The target is a DUF2288 family protein from Verrucomicrobiaceae.

Target sequence: MSGPDDDKLRYQMLGDDGLTEEERLKKYTGPVSYDYLLGPLRNGVLVVVHEALDLAEVGMAFIRDDRKRVQAWLDEELLVKADEETFEKREGPEAYTAVVVSPFVLVR

Starting minibinder sequence: SKSLAEELEEEIQDVYEFAKEEPDEDDEEVIEEVEDKLEQIEDDMYEAKDEFDEFEQKIFLAQIEEVYFLLNSNYSKDIRDILKV

Here is the predicted structure of the unmutated complex.
């Protein structure tokens, strides 16, 4: 479908692009500003990753749907679901580093 | 005023909040309305594609994917359960 009114297939399921999990993680990690985190924050899917953790390791656990590992980090408060009331605003286009593992956005 | 990217994010948020907070509506009418809104959002994303980079687009797509998930009660992911309590 290559016409000017092409309204299907523009949405592409995240992670359905033939990449290995490691390649996907690298592609789905990047710098962002606060404004792009407001949606995930309001939706309750923004997860703050403690500085003691390796963001890539956490991202991989989310990609693999590793419930036990993620639960353990939550129990230790090394992962915390962000709260609109307390989430710190930082200025700048690259104020945060985030990993997208749909529907979640992991942030530091 | 707002950029197109900011307007797009607000559209996505409105649909997401609607799909999440209206569980007792007529399912058929809710599903159709959400799907119509998602089609408009996809059109708007296409029109605004030059205002955000590829990674920023993934953040928007993750939100859209969650809306589709909310419409499909048979889809689940274990981590979603432990984070959405």
């Amino acid at each position: 479908m290559s016409g000017p009114d092409d309204d299907k297939l523009r949405y592409q399921m995240l992670g359905d692009d033939g990449l290995t999990e490691e390649e996907r993680l690298k592609k789905y990690t990047g710098p962002v500003s606060y404004d792009y985190l407001l949606g995930p924050l309001r939706n309750g899917v923004l997860v703050v990753v403690h500085e003691a953790l390796d963001l890539a390791e956490v991202g991989m656990a989310f990609i693999r749907d590793d419930r036990k590992r993620v639960q353990a980090w939550l129990d230790e408060e090394l992962l915390v679901k962000a709260d609109e009331e307390t989430f710190e605003k930082r200025e700048g286009p690259e104020a945060y580093t985030a990993v997208v593992v749909s529907p979640f956005v992991l942030v530091r | 005023s707002k950029s197109l990217a900011e307007e797009l994010e607000e559209e996505i948020q409105d649909v997401y909040e609607f799909a999440k907070e209206e569980p007792d509506e007529d399912d058929e009418e809710v599903i159709e309305e959400v799907e119509d809104k998602l089609e408009q959002i996809e059109d708007d994303m296409y029109e605004a594609k030059d205002e955000f980079d590829e990674f920023e687009q993934k953040i928007f797509l993750a939100q859209i994917e969650e809306v589709y998930f909310l419409l499909n009660s048979n889809y689940s992911k274990d981590i979603r359960d432990i984070l959405k309590v």

All structures and outcomes here are computed rather than measured, so experiments could tell a different story.

## Variant 1: Phe55Glu/Ile82Asp

Phe55Glu/Ile82Asp ranks worse than the starting design, our first template. In the template, Phe55 on binder helix 3 lies against target Tyr28, Thr29, Gly30, Val32, Ala98 and Val100, while Ile82 on helix 4 meets target Arg67, Val70, Gln71 and Leu74. The variant has no reliable binding pose. Burying carboxylates in these largely nonpolar spots is probably costly, though either edit could be responsible.

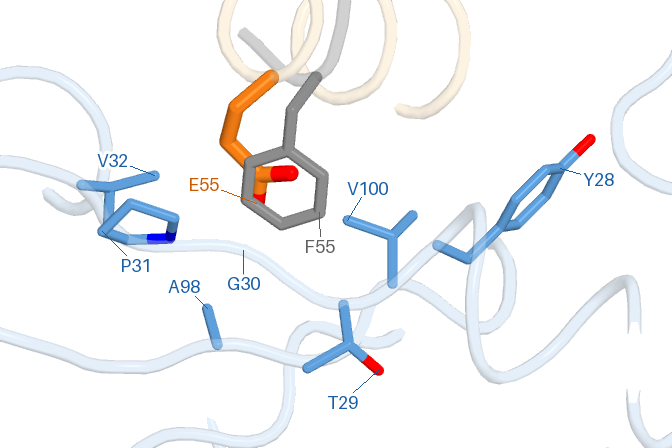
Phe55Glu laid onto the template's pose, with the old side chain gray, the new one orange, and target residues including Tyr28, Val32 and Val100 blue. Here and below, any dashes link polar atoms that lie close in one sampled model; the text counts only contacts that most of the models share.

## Variant 2: Glu17His

With Glu17His, the modelled interaction gets weaker. Glu17, on binder helix 1, has no lasting contact with the target, yet the variant cannot be placed with confidence. The contacts don't explain this result.

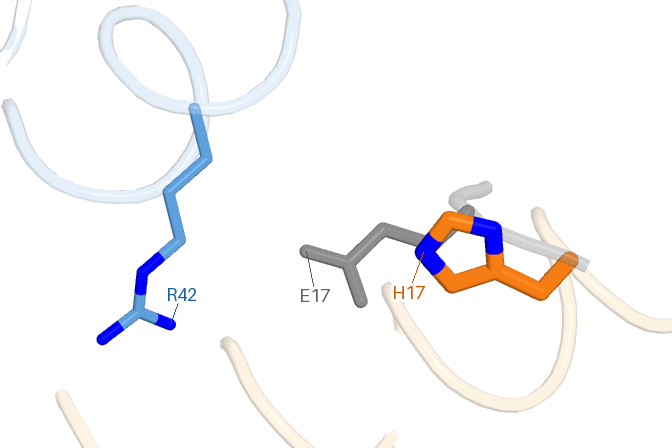
Glu17His with target Arg42.

## Variant 3: Ala5Arg/Phe55Leu

Ala5Arg/Phe55Leu is predicted to bind much more tightly. On binder helix 1, Ala5 only grazes target Tyr36, whereas the longer arginine rests against Tyr36 and Asp35 and forms a salt bridge with the latter. Binder Leu55 stays hydrophobic and keeps the phenylalanine's partners except target Ala98.

Elsewhere, binder Lys58 and Ile59 pick up target Val100, and binder Gln13 gains a hydrogen bond to target Arg42. Losses include the salt bridge from binder Asp43 to target Arg10. The new charge pair and a better fit at position 55 may both help, but their shares can't be separated. This variant becomes the template.

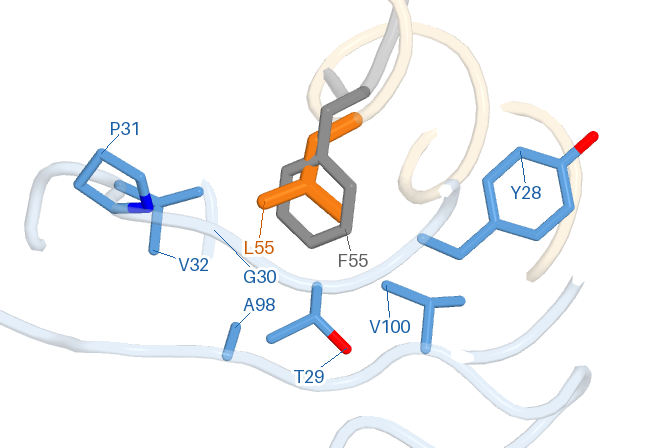
Phe55Leu with target residues including Tyr28, Gly30, Val32 and Val100.

## Variant 4: Ala62Leu/Lys77Asp

The pair Ala62Leu/Lys77Asp ranks worse. Ala62 on binder helix 3 sits against target Ser102 and Pro103. Leucine also reaches target Val100, but binder neighbors Phe60, Gln63 and Glu65 lose contacts, which suggests crowding. In a binder loop, Asp77 replaces a lysine that skims target Asp65, bringing like charges together and possibly adding repulsion.

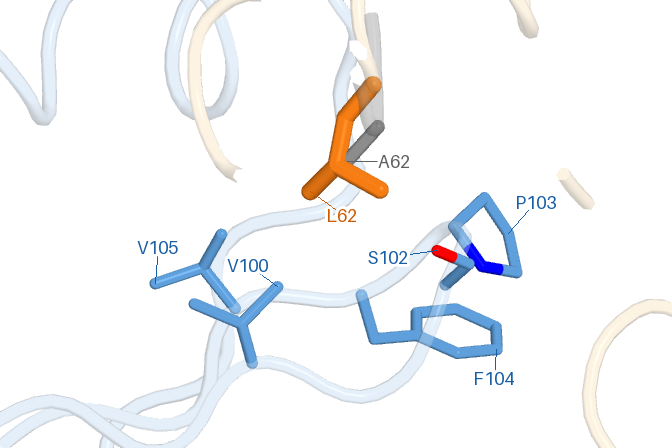
Ala62Leu with target residues including Val100, Ser102 and Pro103.

## Variant 5: Glu65Lys/Leu83Pro

After Glu65Lys/Leu83Pro, the modelled interaction gets much weaker. In the template, Glu65 on helix 3 hydrogen-bonds to target Ser102. Leu83 on helix 4 nestles among target Val47, Phe62, Leu74 and Phe104, with a backbone hydrogen bond to target Lys81. No dependable pose emerges for the variant. Proline may distort the helix and fill that patch poorly, and the charge reversal may also hurt.

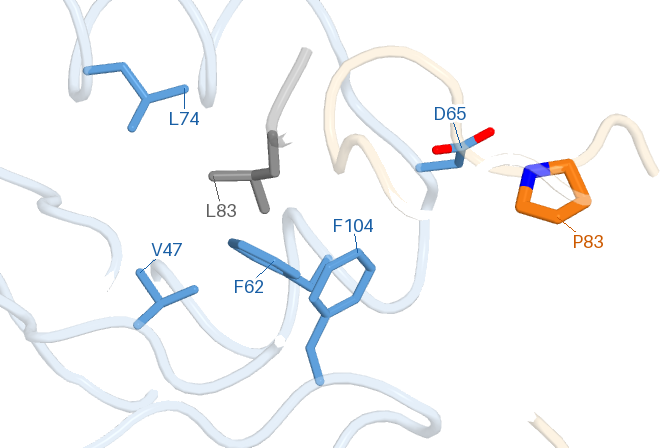
Leu83Pro laid onto the template's pose, with target residues including Val47, Phe62, Leu74 and Phe104.

## Variant 6: Gln63Val/Glu65Arg

Gln63Val/Glu65Arg is predicted to bind far more weakly. Gln63 on binder helix 3 normally covers target Gly39 and Pro40, and valine is both shorter and less suited to a helix. The pose is again uncertain. Like the previous variant, this one makes position 65 positive, which casts suspicion on that charge without isolating it.

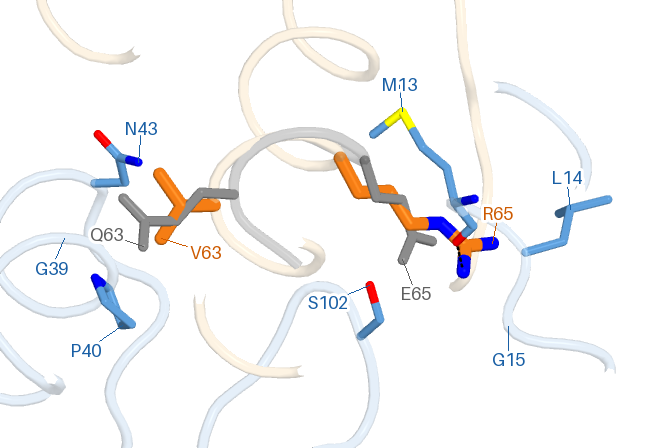
Gln63Val/Glu65Arg with target residues including Met13, Gly39, Pro40 and Ser102.

## Variant 7: Lys58Val

Lys58Val, on binder helix 3, ranks far worse. Both side chains touch target Tyr28 and Val100. However, binder Glu65 stops packing against target Ser102, and binder Val85 leaves target Gly44 and Phe104, while a salt bridge appears between binder Glu54 and target Lys27. These shifts don't readily explain so large a drop. Perhaps the long, flexible lysine suits this helical site better than a β-branched residue.

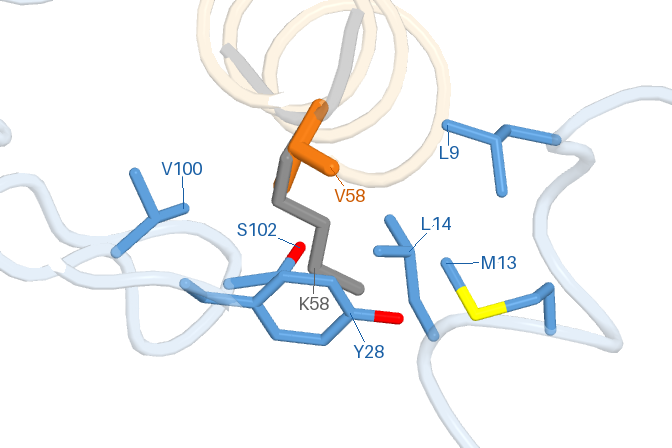
Lys58Val with target residues including Leu14, Tyr28 and Val100.

## Variant 8: Arg5Lys/Leu83Tyr

With Arg5Lys/Leu83Tyr, the design is predicted to bind much more weakly, and it finds no convincing pose. Lysine keeps the charge but may not reproduce arginine's fit against target Asp35 and Tyr36. Tyrosine may be too bulky or polar for the leucine's place beside target Phe62 and Leu74. Either edit could dominate.

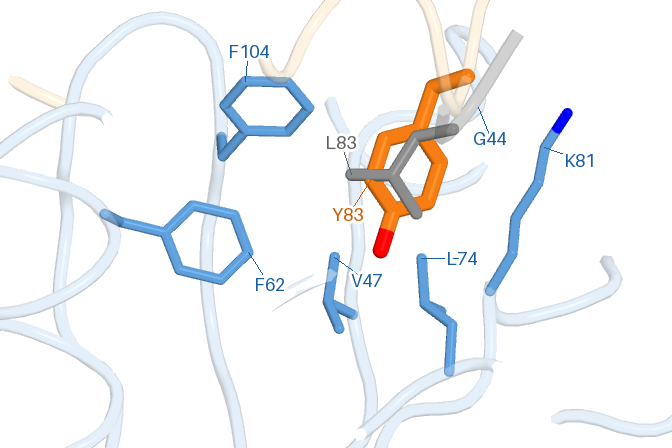
Leu83Tyr with target residues including Phe62, Leu74 and Phe104.

## Variant 9: Asp81Tyr/Ile82Thr

Asp81Tyr/Ile82Thr, on binder helix 4, weakens the modelled interaction. Position 81 makes no steady contact before or after. Thr82 only brushes target Arg67, Gln71 and Leu74, where isoleucine packs, and binder Asp78 and Ile79 lose their backbone hydrogen bonds to target Asp65. The smaller, more polar residue at 82 is the likelier cause, consistent with variant 1, although neither changes it alone.

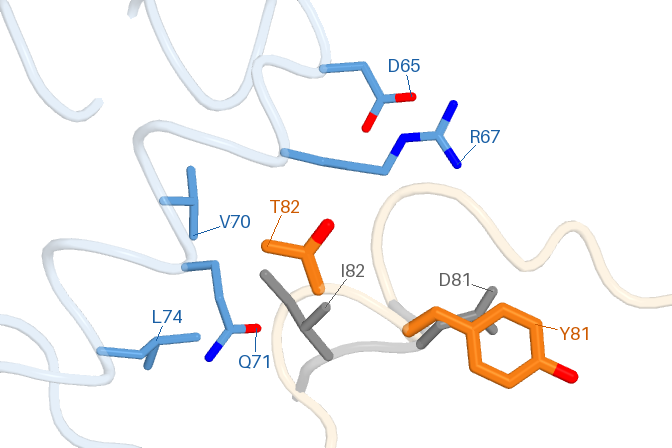
Asp81Tyr/Ile82Thr with target Asp65, Arg67, Val70, Gln71 and Leu74.

## Variant 10: Gln13Asp/Ile59Phe

Gln13Asp/Ile59Phe ranks far worse. In the template, Gln13 on helix 1 hydrogen-bonds to target Arg42, and Ile59 on helix 3 fits among target Tyr36, Pro40 and Val100. Aspartate may be too short and phenylalanine too large, but the variant's pose is too uncertain to tell.

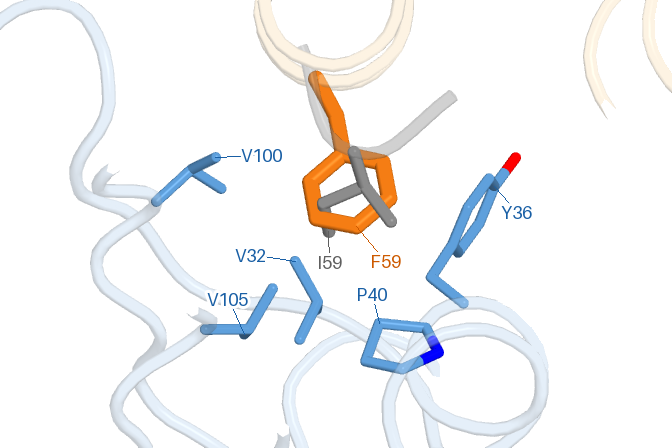
Ile59Phe with target residues including Tyr36, Pro40 and Val100.

## Variant 11: Glu9Asn/Tyr75Leu

Following Glu9Asn/Tyr75Leu, the modelled interaction gets far weaker, leaving no trustworthy pose. Glu9 on binder helix 1 hardly reaches target Gly39, and Tyr75, in a binder loop, has no consistent partner on the target. Direct contacts don't account for the drop.

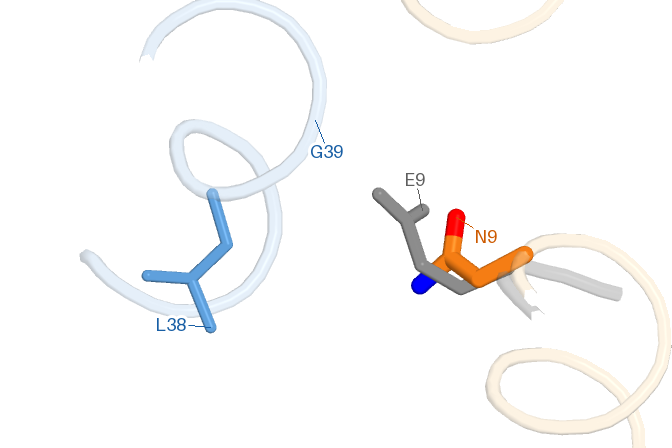
Glu9Asn with target Leu38 and Gly39.

## Variant 12: Ile59Met

Ile59Met alone is predicted to bind much more weakly. Methionine is also hydrophobic, yet the binder no longer settles into a clear pose. The site among target Tyr36, Pro40 and Val100 seems to need isoleucine's compact, branched shape, which would also fit the result with phenylalanine.

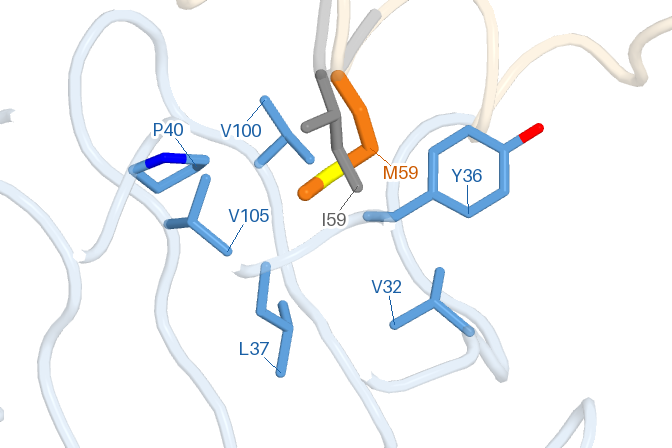
Ile59Met with target residues including Val32, Tyr36, Pro40 and Val100.

## Variant 13: Gln13Glu

Gln13Glu ranks worse. The glutamate still lies against target Arg42 and turns the hydrogen bond into a salt bridge, while distant binder Val85 loses target Gly44 and Phe104. A charge pair doesn't always repay the cost of shedding water, which may be why the neutral amide fares better.

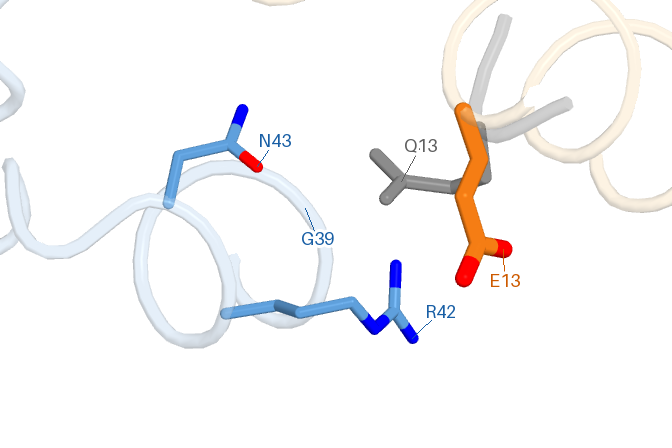
Gln13Glu with target Gly39, Arg42 and Asn43.

## Variant 14: Lys77Arg/Ile79Asp

Lys77Arg/Ile79Asp leaves predicted binding about the same. Ile79 on binder helix 4 contacts target Phe62, Asp65, Val70 and Phe104. Aspartate trades these for a backbone hydrogen bond to target Arg67, and binder Arg77 finds no regular partner.

The pose also shifts, bringing binder Ile82 onto target Phe62 and moving binder Ile59 from target Tyr36 to Val105. That rearrangement may offset the lost packing. The template stays as it is.

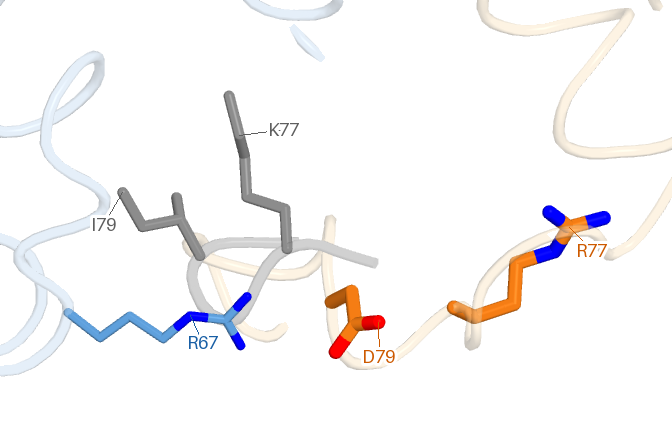
Lys77Arg/Ile79Asp with target Arg67, the old binder laid onto the new pose.

## Variant 15: Phe69Asp

With Phe69Asp, on binder helix 3, the modelled interaction gets stronger. Neither residue steadily touches the target, so the effect is presumably indirect. Binder Glu54 gains a salt bridge to target Lys27, and binder Val85 loses target Gly44 and Phe104. The same shifts accompany the drop in variant 7, so they offer no clear explanation. Asp69 joins the template.

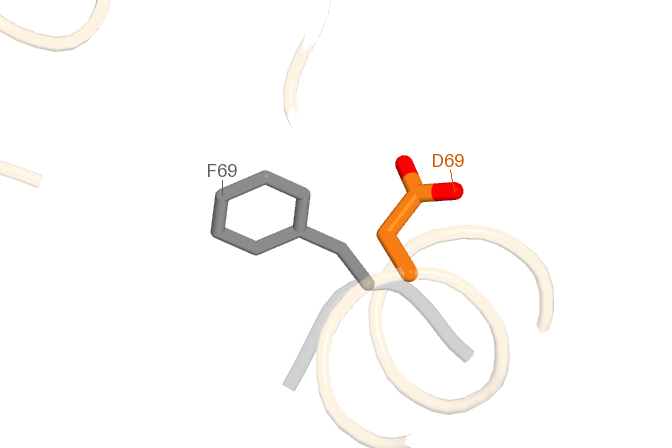
Phe69Asp, with no target residue near enough to draw.

## Variant 16: Gln63Met

Gln63Met ranks about level with the new template. Glutamine here touches target Gly39, and methionine adds Pro40, while binder Gln13 loses its hydrogen bond to target Arg42. Position 63 seems to accept a long side chain whether polar or not. The edit isn't kept.

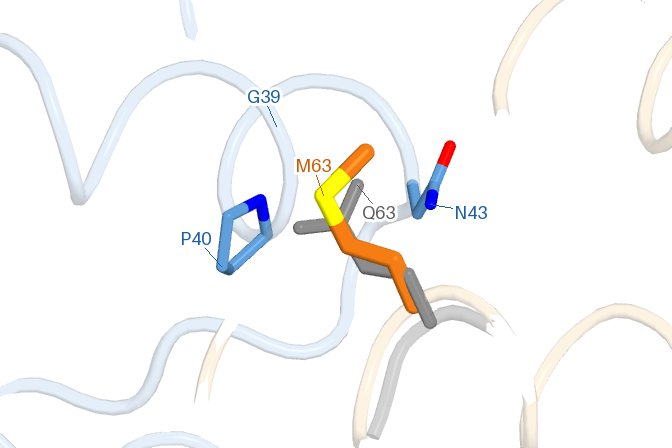
Gln63Met with target Gly39, Pro40 and Asn43.

## Variant 17: Glu9His

The Glu9His variant is predicted to bind more weakly. Glutamate only skirts target Gly39 and Arg42, whereas histidine leans on target Tyr36 and hydrogen-bonds to the backbone of target Asp35. Meanwhile, binder Glu42 loses target Tyr11, and the salt bridge from binder Glu54 to target Lys27 goes. The local gains may come at the expense of the wider fit.

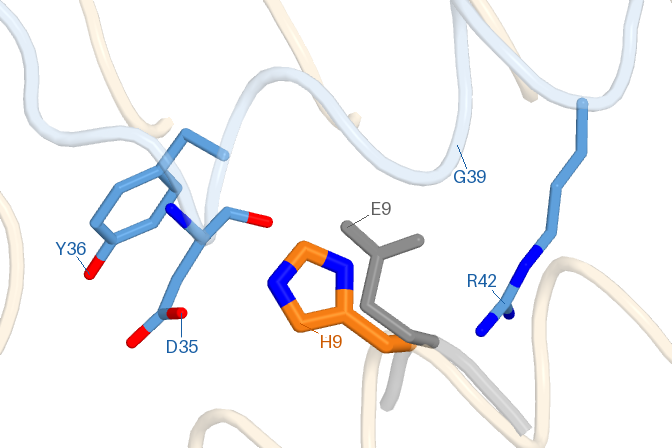
Glu9His with target Asp35, Tyr36, Gly39 and Arg42.

## Variant 18: Ile64Val/Glu66Asn

Ile64Val/Glu66Asn, on binder helix 3, ranks better. Valine gives up isoleucine's contact with target Tyr11, and asparagine stays against target Pro103. Binder Lys77 gains a hydrogen bond to the backbone of target Ser102, while binder Glu65 loses its own bond to that serine. The salt bridge to target Lys27 and binder Leu83's contact with target Val47 also go.

A neutral residue may sit more comfortably against the nonpolar proline, but neither edit is tested alone. Both enter the template.

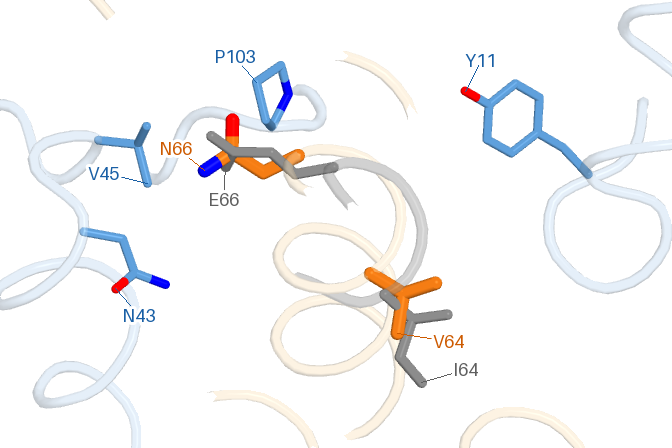
Ile64Val/Glu66Asn with target Tyr11, Asn43, Val45 and Pro103.

## Variant 19: Tyr46Phe

Tyr46Phe, on binder helix 2, leaves the modelled interaction essentially unchanged. Tyrosine touches target Met13, and phenylalanine touches target Arg10 instead, suggesting that the hydroxyl matters little. The edit isn't carried forward.

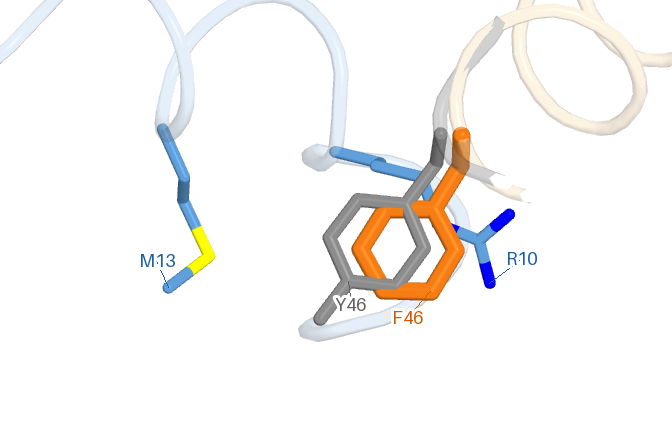
Tyr46Phe with target Arg10 and Met13.

## The final design

The best design is variant 18, which carries Ala5Arg/Phe55Leu/Ile64Val/Glu66Asn/Phe69Asp and is predicted to bind much more tightly than the start. Its interface is modelled with confidence.

Final sequence: SKSLREELEEEIQDVYEFAKEEPDEDDEEVIEEVEDKLEQIEDDMYEAKDEFDELEQKIFLAQVENVYDLLNSNYSKDIRDILKV

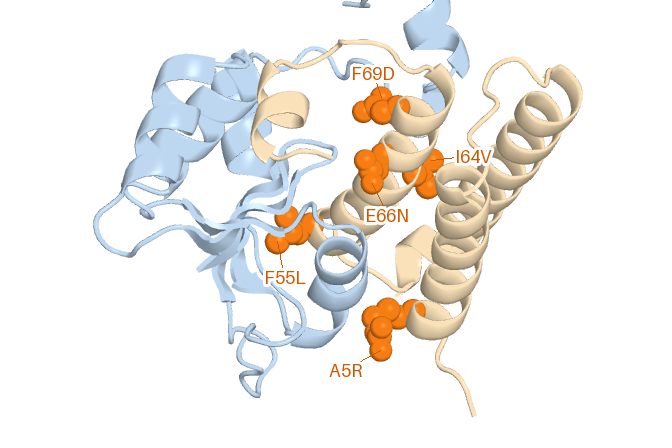
The final complex, with the target pale blue, the binder pale orange, and side chains that differ from the start as orange spheres.

## What this target wants

The predictions favor closely fitted hydrophobic side chains on two patches. On binder helix 3, Leu55, Ile59 and the long side chain of Lys58 cover target Tyr28, Tyr36, Pro40 and Val100, with small Ala62 alongside. On helix 4, Ile82 and Leu83 cover target Phe62, Val70, Leu74 and Phe104. Binder Ile79 shares that patch but appears replaceable if the pose shifts.

Around these patches, the favored binder has Arg5 paired with target Asp35, neutral Gln13 beside target Arg42 and Asn43, Asn66 on target Pro103, and Asp69 out of direct contact. Position 46 tolerates phenylalanine, and 63 tolerates methionine.

The clearest binder edits to avoid are Ile59Met and Lys58Val, followed by Gln13Glu, Glu9His and Glu17His. Paired edits also argue, less firmly, against polar residues at 82, proline or tyrosine at 83, extra bulk at 62, positive charge at 65 and negative charge at 55 or 77. Throughout, the predictions seem to reward the fit of the whole interface over any one added contact.